# Fitting a nanobody to a bacterial tautomerase family protein

How does a binder grip a surface that is partly oily and partly charged? Nonpolar side chains gain from being covered, while charged ones give up water reluctantly and need partners in return. The largely helical site on this target, a bacterial tautomerase family protein, sets both kinds side by side.

Target sequence: MPLYTAITEEGSISEEMKAEIAKEITRIHNGVMKVPENFVRVVFLSYPRGAGYTGGDRASTGALNCILRSGHAVDEKAEMLKQLWAMFQSLTGIANDQLAISLQEIPSSNAMEMGKIMETVGHE

Starting binder, a 120-residue nanobody: QVQLQESGGGSVQAGGSLRLSCVASGSISRPNFTDWYRQAPGKQRELVAGITPDGDTYYGDFVKGRFTISRDNAKNTVYLQMDSLKPEDTAVYYCAALYYVRGKPIETYWGHGTQVTVSS

Folding the sequences together gives this model.
């Protein structure tokens, strides 16, 4: 953990760009949250061309969603969101009004990695 | 090298107003975000307001319409208009600017802060 899911329109980003975005996500998460890089997981999901909508209108909408363990400071989460936004928008070119980036926190006791239930992040 | 300088802090009675300014120097481009944060003694720093290059604004939940962020690009200045001030708004207010350039490390610059004190 964390797990990032990038949701974009089919054909909007190249395979090379996906690799670059995955490296940038890993660097940003490590730099802000101090989580070792080998725990950062990134998956790209494409939806069919023309299947995106924003505000009820067809649009090349995009999302970057992160599931992570709870316990991070509010200012760290805000910093990470800003860095992710700046990076993801710059690399993908998705318009400001067509992009959403979110963090979903879960208790460490609800996460299992490497066959182990994870210990609490930060201070409880 | 970017430098940020806050001004406009001071003491005010509850219900009063202040206008903070954040002047940027040394910047070649507009930042991806310019934000105001605040920190009271013994508390975590918290987001107050922010503005994007496109002029979109966002606010911390506690603001509830009392503060307005704005920008003057000609002066490289971001303002925070603070109305209906409450004693719990007492804090040091910081300006921060975040820059992303493809292929370069992300850079966030902070000002030194300006004290806001709201008395009952």

All effects described here come from computer-predicted structures assessed at the interface, and none is measured. Residues are numbered sequentially along each chain, without an antibody numbering scheme.

The nanobody starts by using all three of its binding loops. In CDR1, N32 rests on the target's A86, F33 lies against its K82 and W85, and D35 forms a salt bridge with K82, which also hydrogen-bonds to the binder's framework residue Y37. In CDR2, D56 hydrogen-bonds to the target's N96. In CDR3, Y100 sits among the target's helices, R102 pairs with its E20 and touches its L91, and I106 covers its I28 and Q83.

Each design modifies the running best and is compared with it. Substitutions are always in the binder.

## 1. Position 100

Is Y to N at position 100 worth pursuing for binding? No, it is predicted to bind worse.

The tyrosine in CDR3 hydrogen-bonds to the target's E24 and lays its ring against A86, M87 and S90. Asparagine can also form hydrogen bonds, but it is shorter and offers little nonpolar surface. The variant has no reliable placement on the target, so the missing ring is only a likely explanation. The starting design remains the running best.

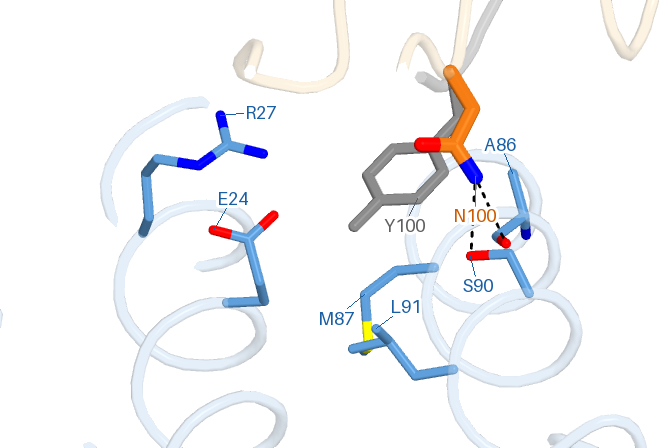
Y to N at position 100, with the old side chain gray, the new one orange, and target residues including E24, A86, M87 and S90 blue. Each close-up shows one of several predicted models, with close polar atoms joined by dashes; the text goes by what most predictions agree on, which may be fewer bonds.

## 2. Positions 33, 35, 98 and 100

What is the effect on binding, of combining F to Y at position 33, D to Y at 35, L to Y at 98 and Y to F at 100? Negative, the prediction says.

The substitutions add a hydroxyl beside the target's K82 and W85, remove the charge paired with K82, enlarge a CDR3 leucine that grazes the same helix, and delete the hydroxyl bonded to E24. The resulting pose is uncertain, and no single substitution can be blamed. The set is dropped.

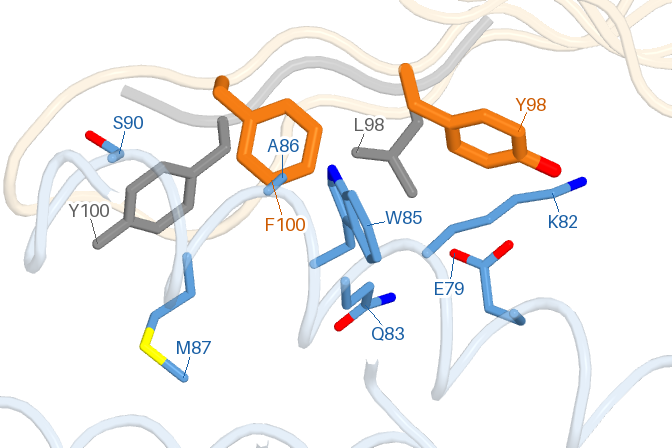
Y to F at position 100 and L to Y at 98, overlaid on the earlier pose near target residues including K82, Q83, A86 and M87.

## 3. Position 100

What is the verdict on Y to F at position 100 alone? Favourable: predicted binding improves.

Phenylalanine gives up the hydrogen bond to the target's E24, keeps the packing on A86, M87 and S90, and adds L91. This patch seems to value a nonpolar ring more than a polar tip, perhaps because an exposed glutamate is already well served by water. A useful substitution can thus hide in a losing combination. F100 joins the running best.

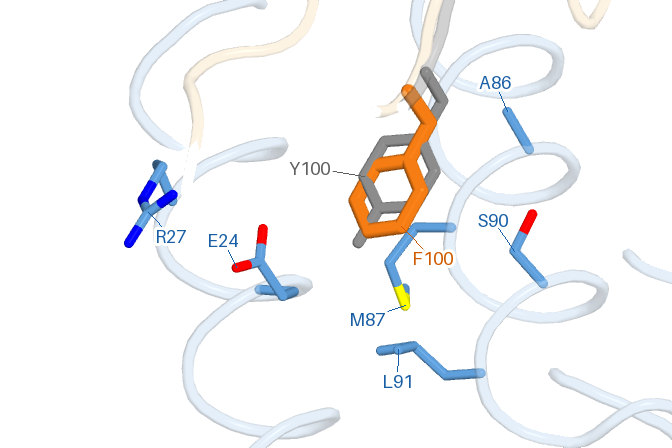
Y to F at position 100, with target residues including E24, A86, M87, S90 and L91.

## 4. Position 35

Will D to Y at position 35, by itself, let the binder engage the target more strongly? No, far less strongly in the prediction.

The aspartate supplies a negative charge to the target's K82, a lysine that the binder's F33 and Y37 also contact. A partly enclosed charge benefits from a counter-charge, and tyrosine is both neutral and bulky. With no dependable pose, lost charge and crowding cannot be separated. D35 stays.

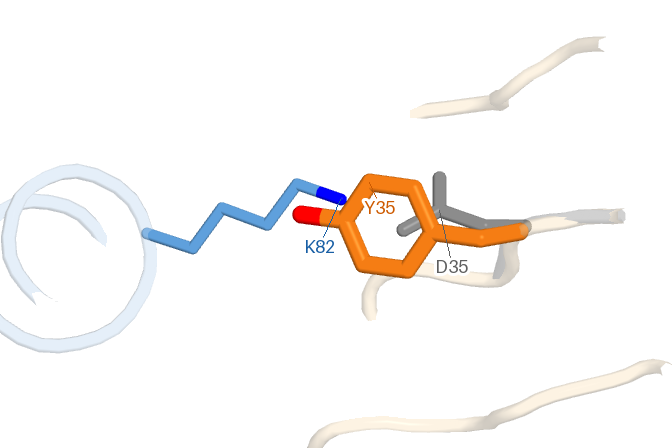
D to Y at position 35, overlaid on the earlier pose beside the target's K82.

## 5. Position 98

Is the variant with L to Q at position 98 a promising one? No, its computed binding is far worse.

In the running best, L98 packs against the target's K82. Lysine is charged only at its tip, and its hydrocarbon stem makes a good neighbour for leucine. Glutamine probably puts an amide where a nonpolar surface fits better, although the complex is too uncertain to show this. L98 is kept.

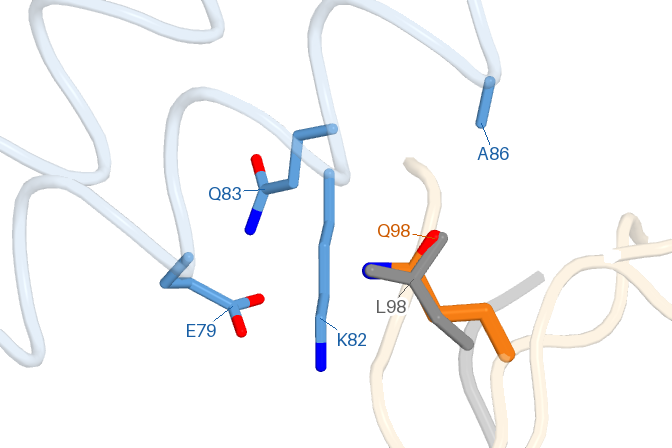
L to Q at position 98, overlaid on the earlier pose near the target's E79, K82, Q83 and A86.

## 6. Position 98

How does L to R at position 98 affect binding? Negatively, and the predicted loss is large.

Arginine might seem a partner for the target's nearby E79, but it also brings a long, positive side chain next to K82, where leucine packs. No credible pose emerges. Like glutamine, it presumably spoils a compact nonpolar contact, possibly with repulsion added. The running best is unchanged.

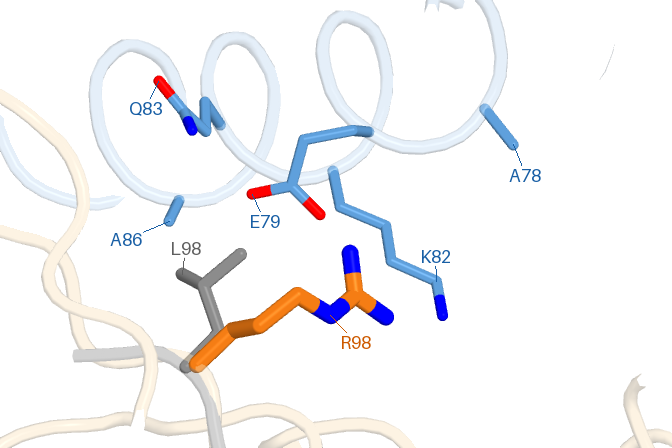
L to R at position 98, overlaid on the earlier pose near target residues including E79, K82 and Q83.

## 7. Position 100

What is the verdict on F to L at position 100? Unfavourable, with much weaker binding expected.

Phenylalanine spans the target's A86, M87, S90 and L91, whereas the leucine variant cannot be placed with confidence. Being hydrophobic is evidently not enough. Since asparagine and leucine both lose to aromatic residues, the reach and flat face of a ring probably matter. F100 stays.

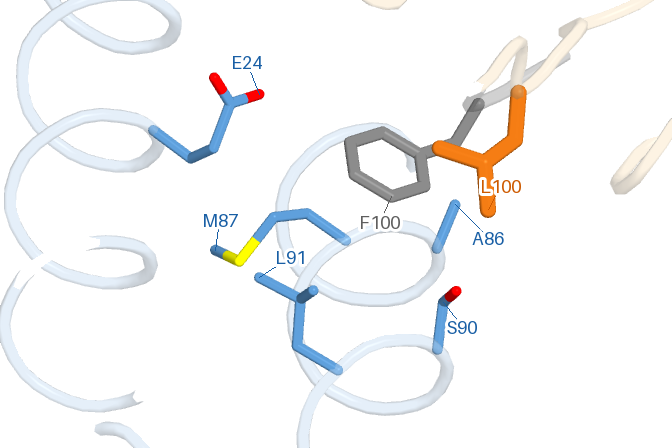
F to L at position 100, with the target's E24, A86, M87, S90 and L91.

## 8. Positions 53, 54, 101 and 106

Will P to I at position 53, D to N at 54, V to I at 101 and I to V at 106 together let the binder engage more strongly? Yes, it is modelled to bind more strongly.

In CDR2, N54 keeps the aspartate's packing on the target's N96 and adds a hydrogen bond to it, while the binder's D56 regains its own bond to N96. P53 only brushes the target's W85, and I53 has no lasting contact. In CDR3, position 101 stays clear of the target, and V106 still covers I28 and Q83.

Better pairing with the amide of N96 is a plausible explanation, but no substitution is isolated. All four enter the running best.

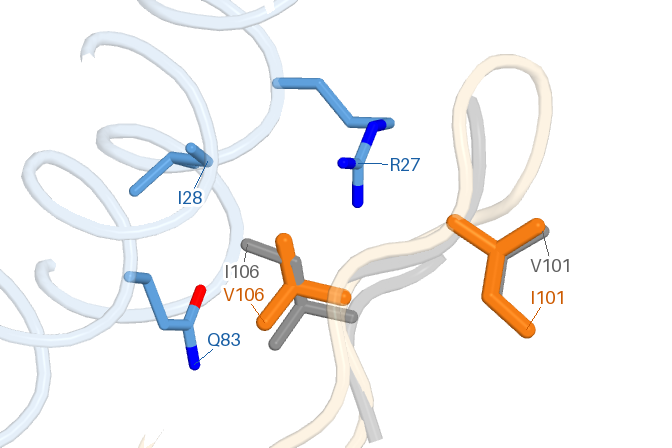
I to V at position 106 and V to I at 101, with the target's R27, I28 and Q83.

## 9. Position 104

Is K to Q at position 104 worth pursuing? Not for binding, which is predicted to be about the same.

This CDR3 lysine skims the target's R27, and glutamine skims E24 instead. Removing a positive charge near an arginine might be expected to help, but so glancing a contact probably matters little. Elsewhere, the binder's N54 loses its packing on the target's N96 and D56 loses its hydrogen bond, with little net effect. K104 is retained.

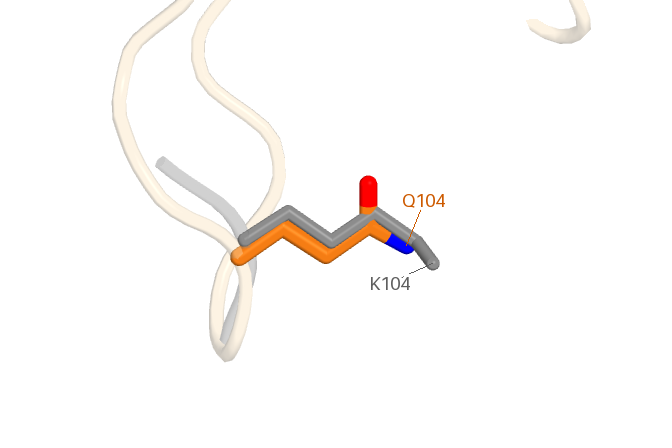
K to Q at position 104, with no target residue close enough to be drawn.

## 10. Position 52

What does T to Y at position 52 do to binding? Improves it, by prediction.

The threonine in CDR2 makes no lasting contact. Tyrosine reaches the target's W85, Q89 and N96 and hydrogen-bonds to Q89, so a ring with a polar tip appears to suit this mixed aromatic and amide surface. The binder's N32 also gains a hydrogen bond to the target's S90, and F100 now touches E24, although N54 loses its bond and packing with N96. Y52 is carried forward.

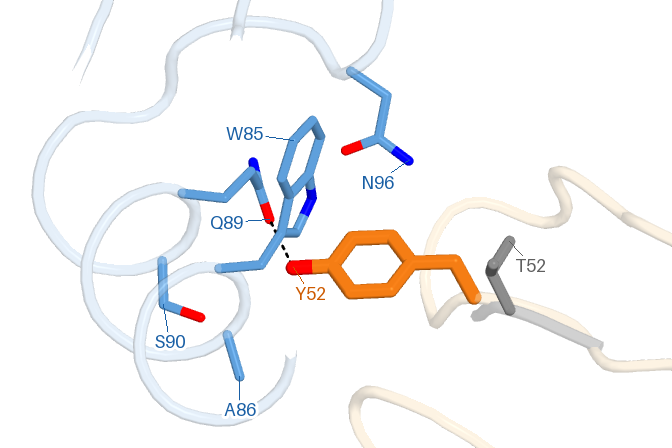
T to Y at position 52, with target residues including W85, Q89 and N96.

## 11. Position 104

With Y52 in place, what is the verdict on K to Q at position 104? Neutral. Computed binding is essentially unchanged.

The lysine lightly touches the target's E24 and R27, while the glutamine variant makes a backbone hydrogen bond to R27. At an exposed edge, such a bond may simply replace one with water. The running best keeps K104.

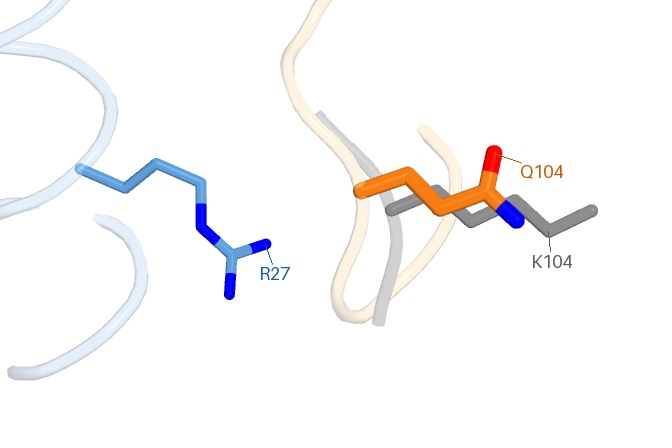
K to Q at position 104, beside the target's R27.

## 12. Position 98

Will L to Y at position 98 give the binder a firmer hold? No, a far weaker one is predicted.

Leucine packs on the target's K82 and Q83. Tyrosine keeps that packing and adds E79, including a hydrogen bond. The binder's F33 also picks up the target's A86, and T108 packs on E79. Yet Y52 loses its hold on the target's Q89, and N32 loses its bond to S90.

The larger ring may shift the binder, buying local contacts at the expense of distant ones. L98 stays, having outperformed each longer, more polar replacement.

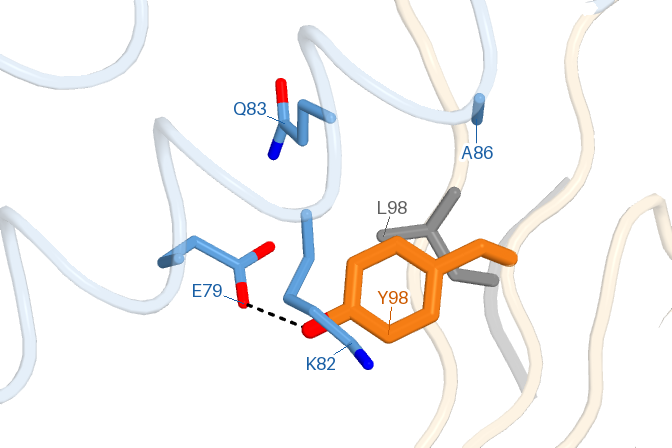
L to Y at position 98, with the target's E79, K82, Q83 and A86.

## 13. Positions 35, 52, 56 and 100

Is it worth combining D to Y at position 35, Y to H at 52, D to E at 56 and F to L at 100? No, the combination is modelled to bind far worse.

It removes the salt bridge to the target's K82, shrinks the ring on W85 and Q89, lengthens the partner of N96, and takes the ring away from M87 and L91. No trustworthy pose results. The substitutions at 35 and 100 are each damaging alone, so this says little about H52 or E56. None is kept.

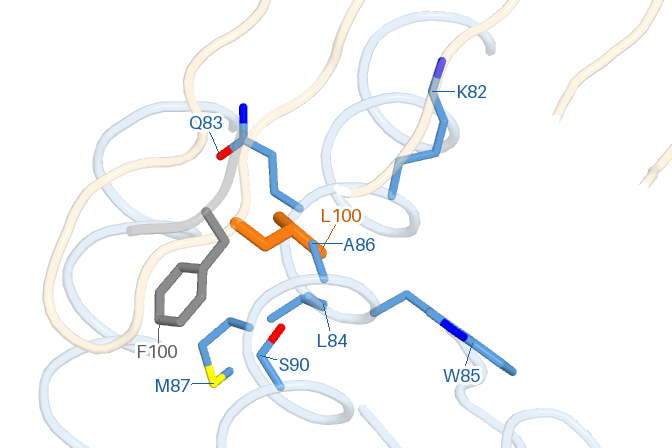
F to L at position 100, overlaid on the earlier pose near target residues including A86, M87 and S90.

## 14. Positions 52, 54, 100 and 103

What is the joint effect on binding of Y to W at position 52, N to D at 54, F to M at 100 and G to K at 103? Negative, and strongly so in the prediction.

Tryptophan lacks the hydroxyl that tyrosine offers the target's Q89, and aspartate restores a charge near N96. Methionine replaces the ring on M87 and L91, while lysine adds bulk where glycine grazes E24 and R27. Losing the ring at 100 fits the earlier pattern, but the pose is unresolved and any of these could contribute. The running best stands.

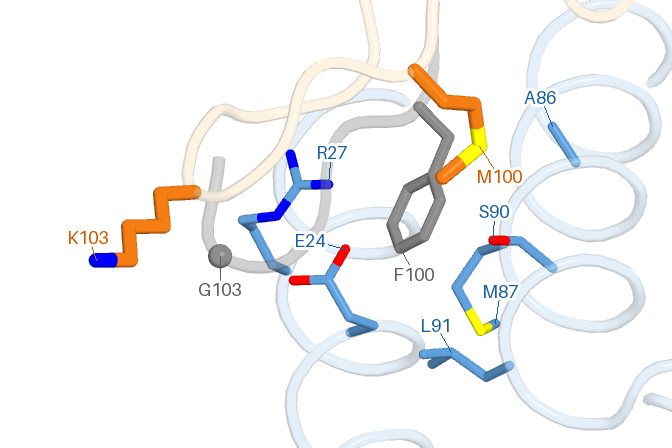
F to M at position 100 and G to K at 103, with target residues including E24, R27, M87 and L91.

## 15. Position 107

What is the verdict on E to K at position 107? Neutral, with predicted binding about the same.

Neither side chain keeps contact with the target. Even a charge reversal in CDR3 can pass unnoticed, presumably because this residue faces solvent. E107 remains.

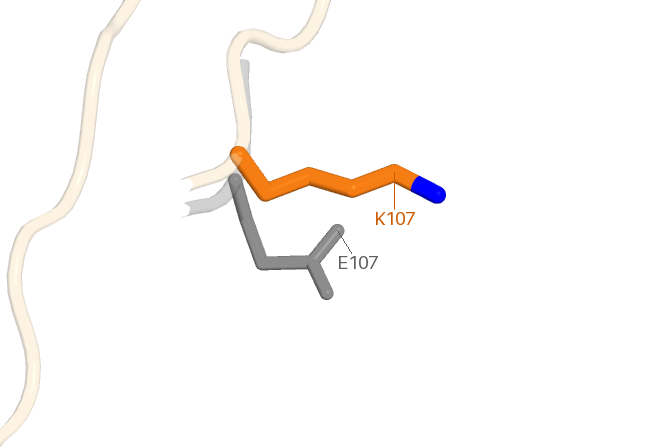
E to K at position 107, with no target residue near enough to be drawn.

## 16. Position 52

Will Y to N at position 52 let the binder engage more strongly? No, it is expected to bind far less strongly.

Asparagine only brushes the target's N96, giving up the tyrosine's contacts with W85 and Q89. The binder's N54 recovers a hydrogen bond to N96, but N32 loses its bond to S90 and F100 its contact with E24. This largely undoes the gains of design 10, suggesting that asparagine, like threonine, is too short to span the gap. Y52 stays.

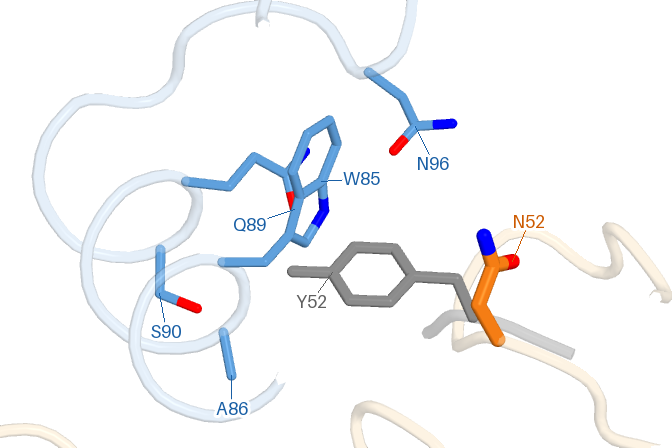
Y to N at position 52, with target residues including W85, Q89 and N96.

## What this target wants

The overall best is design 10, which carries Y52, I53, N54, F100, I101 and V106. It is predicted to bind far better than the start, with moderate confidence in the modelled interface.

Final sequence: QVQLQESGGGSVQAGGSLRLSCVASGSISRPNFTDWYRQAPGKQRELVAGIYINGDTYYGDFVKGRFTISRDNAKNTVYLQMDSLKPEDTAVYYCAALYFIRGKPVETYWGHGTQVTVSS

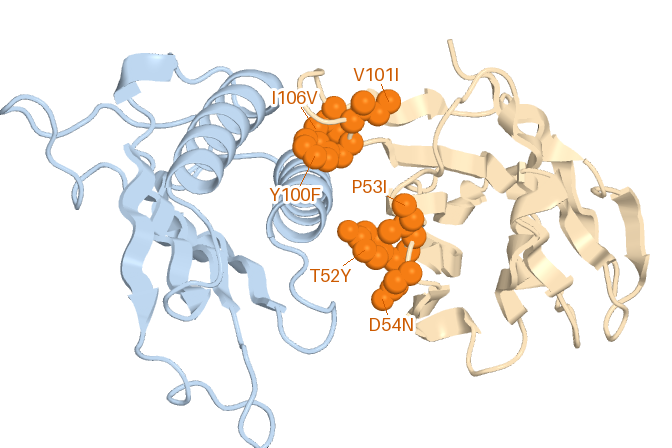
The final complex, with the target pale blue, the binder pale orange and the side chains that differ from the start as orange spheres.

The predictions favour two aromatic anchors on the binder: phenylalanine at 100, against the target's E24, A86, M87, S90 and L91, and tyrosine at 52, reaching its W85, Q89 and N96. Around the target's K82, they favour a negative aspartate at 35 and a compact, nonpolar leucine at 98, accompanied by F33 and Y37.

Supporting contacts, none probed by a lone substitution, join the binder's N32 to the target's S90, D56 to N96, R102 to E20, V106 to I28 and Q83, and T108 to E79. Positions 104 and 107 appear tolerant but offer no gain with the substitutions tried.

The predictions argue against losing the ring at 100, shortening 52, replacing the acid at 35 with a bulky neutral residue, or putting a longer, more polar side chain at 98. They also caution against counting on an extra hydrogen bond, which may add nothing at the edge and may come at the cost of better contacts elsewhere.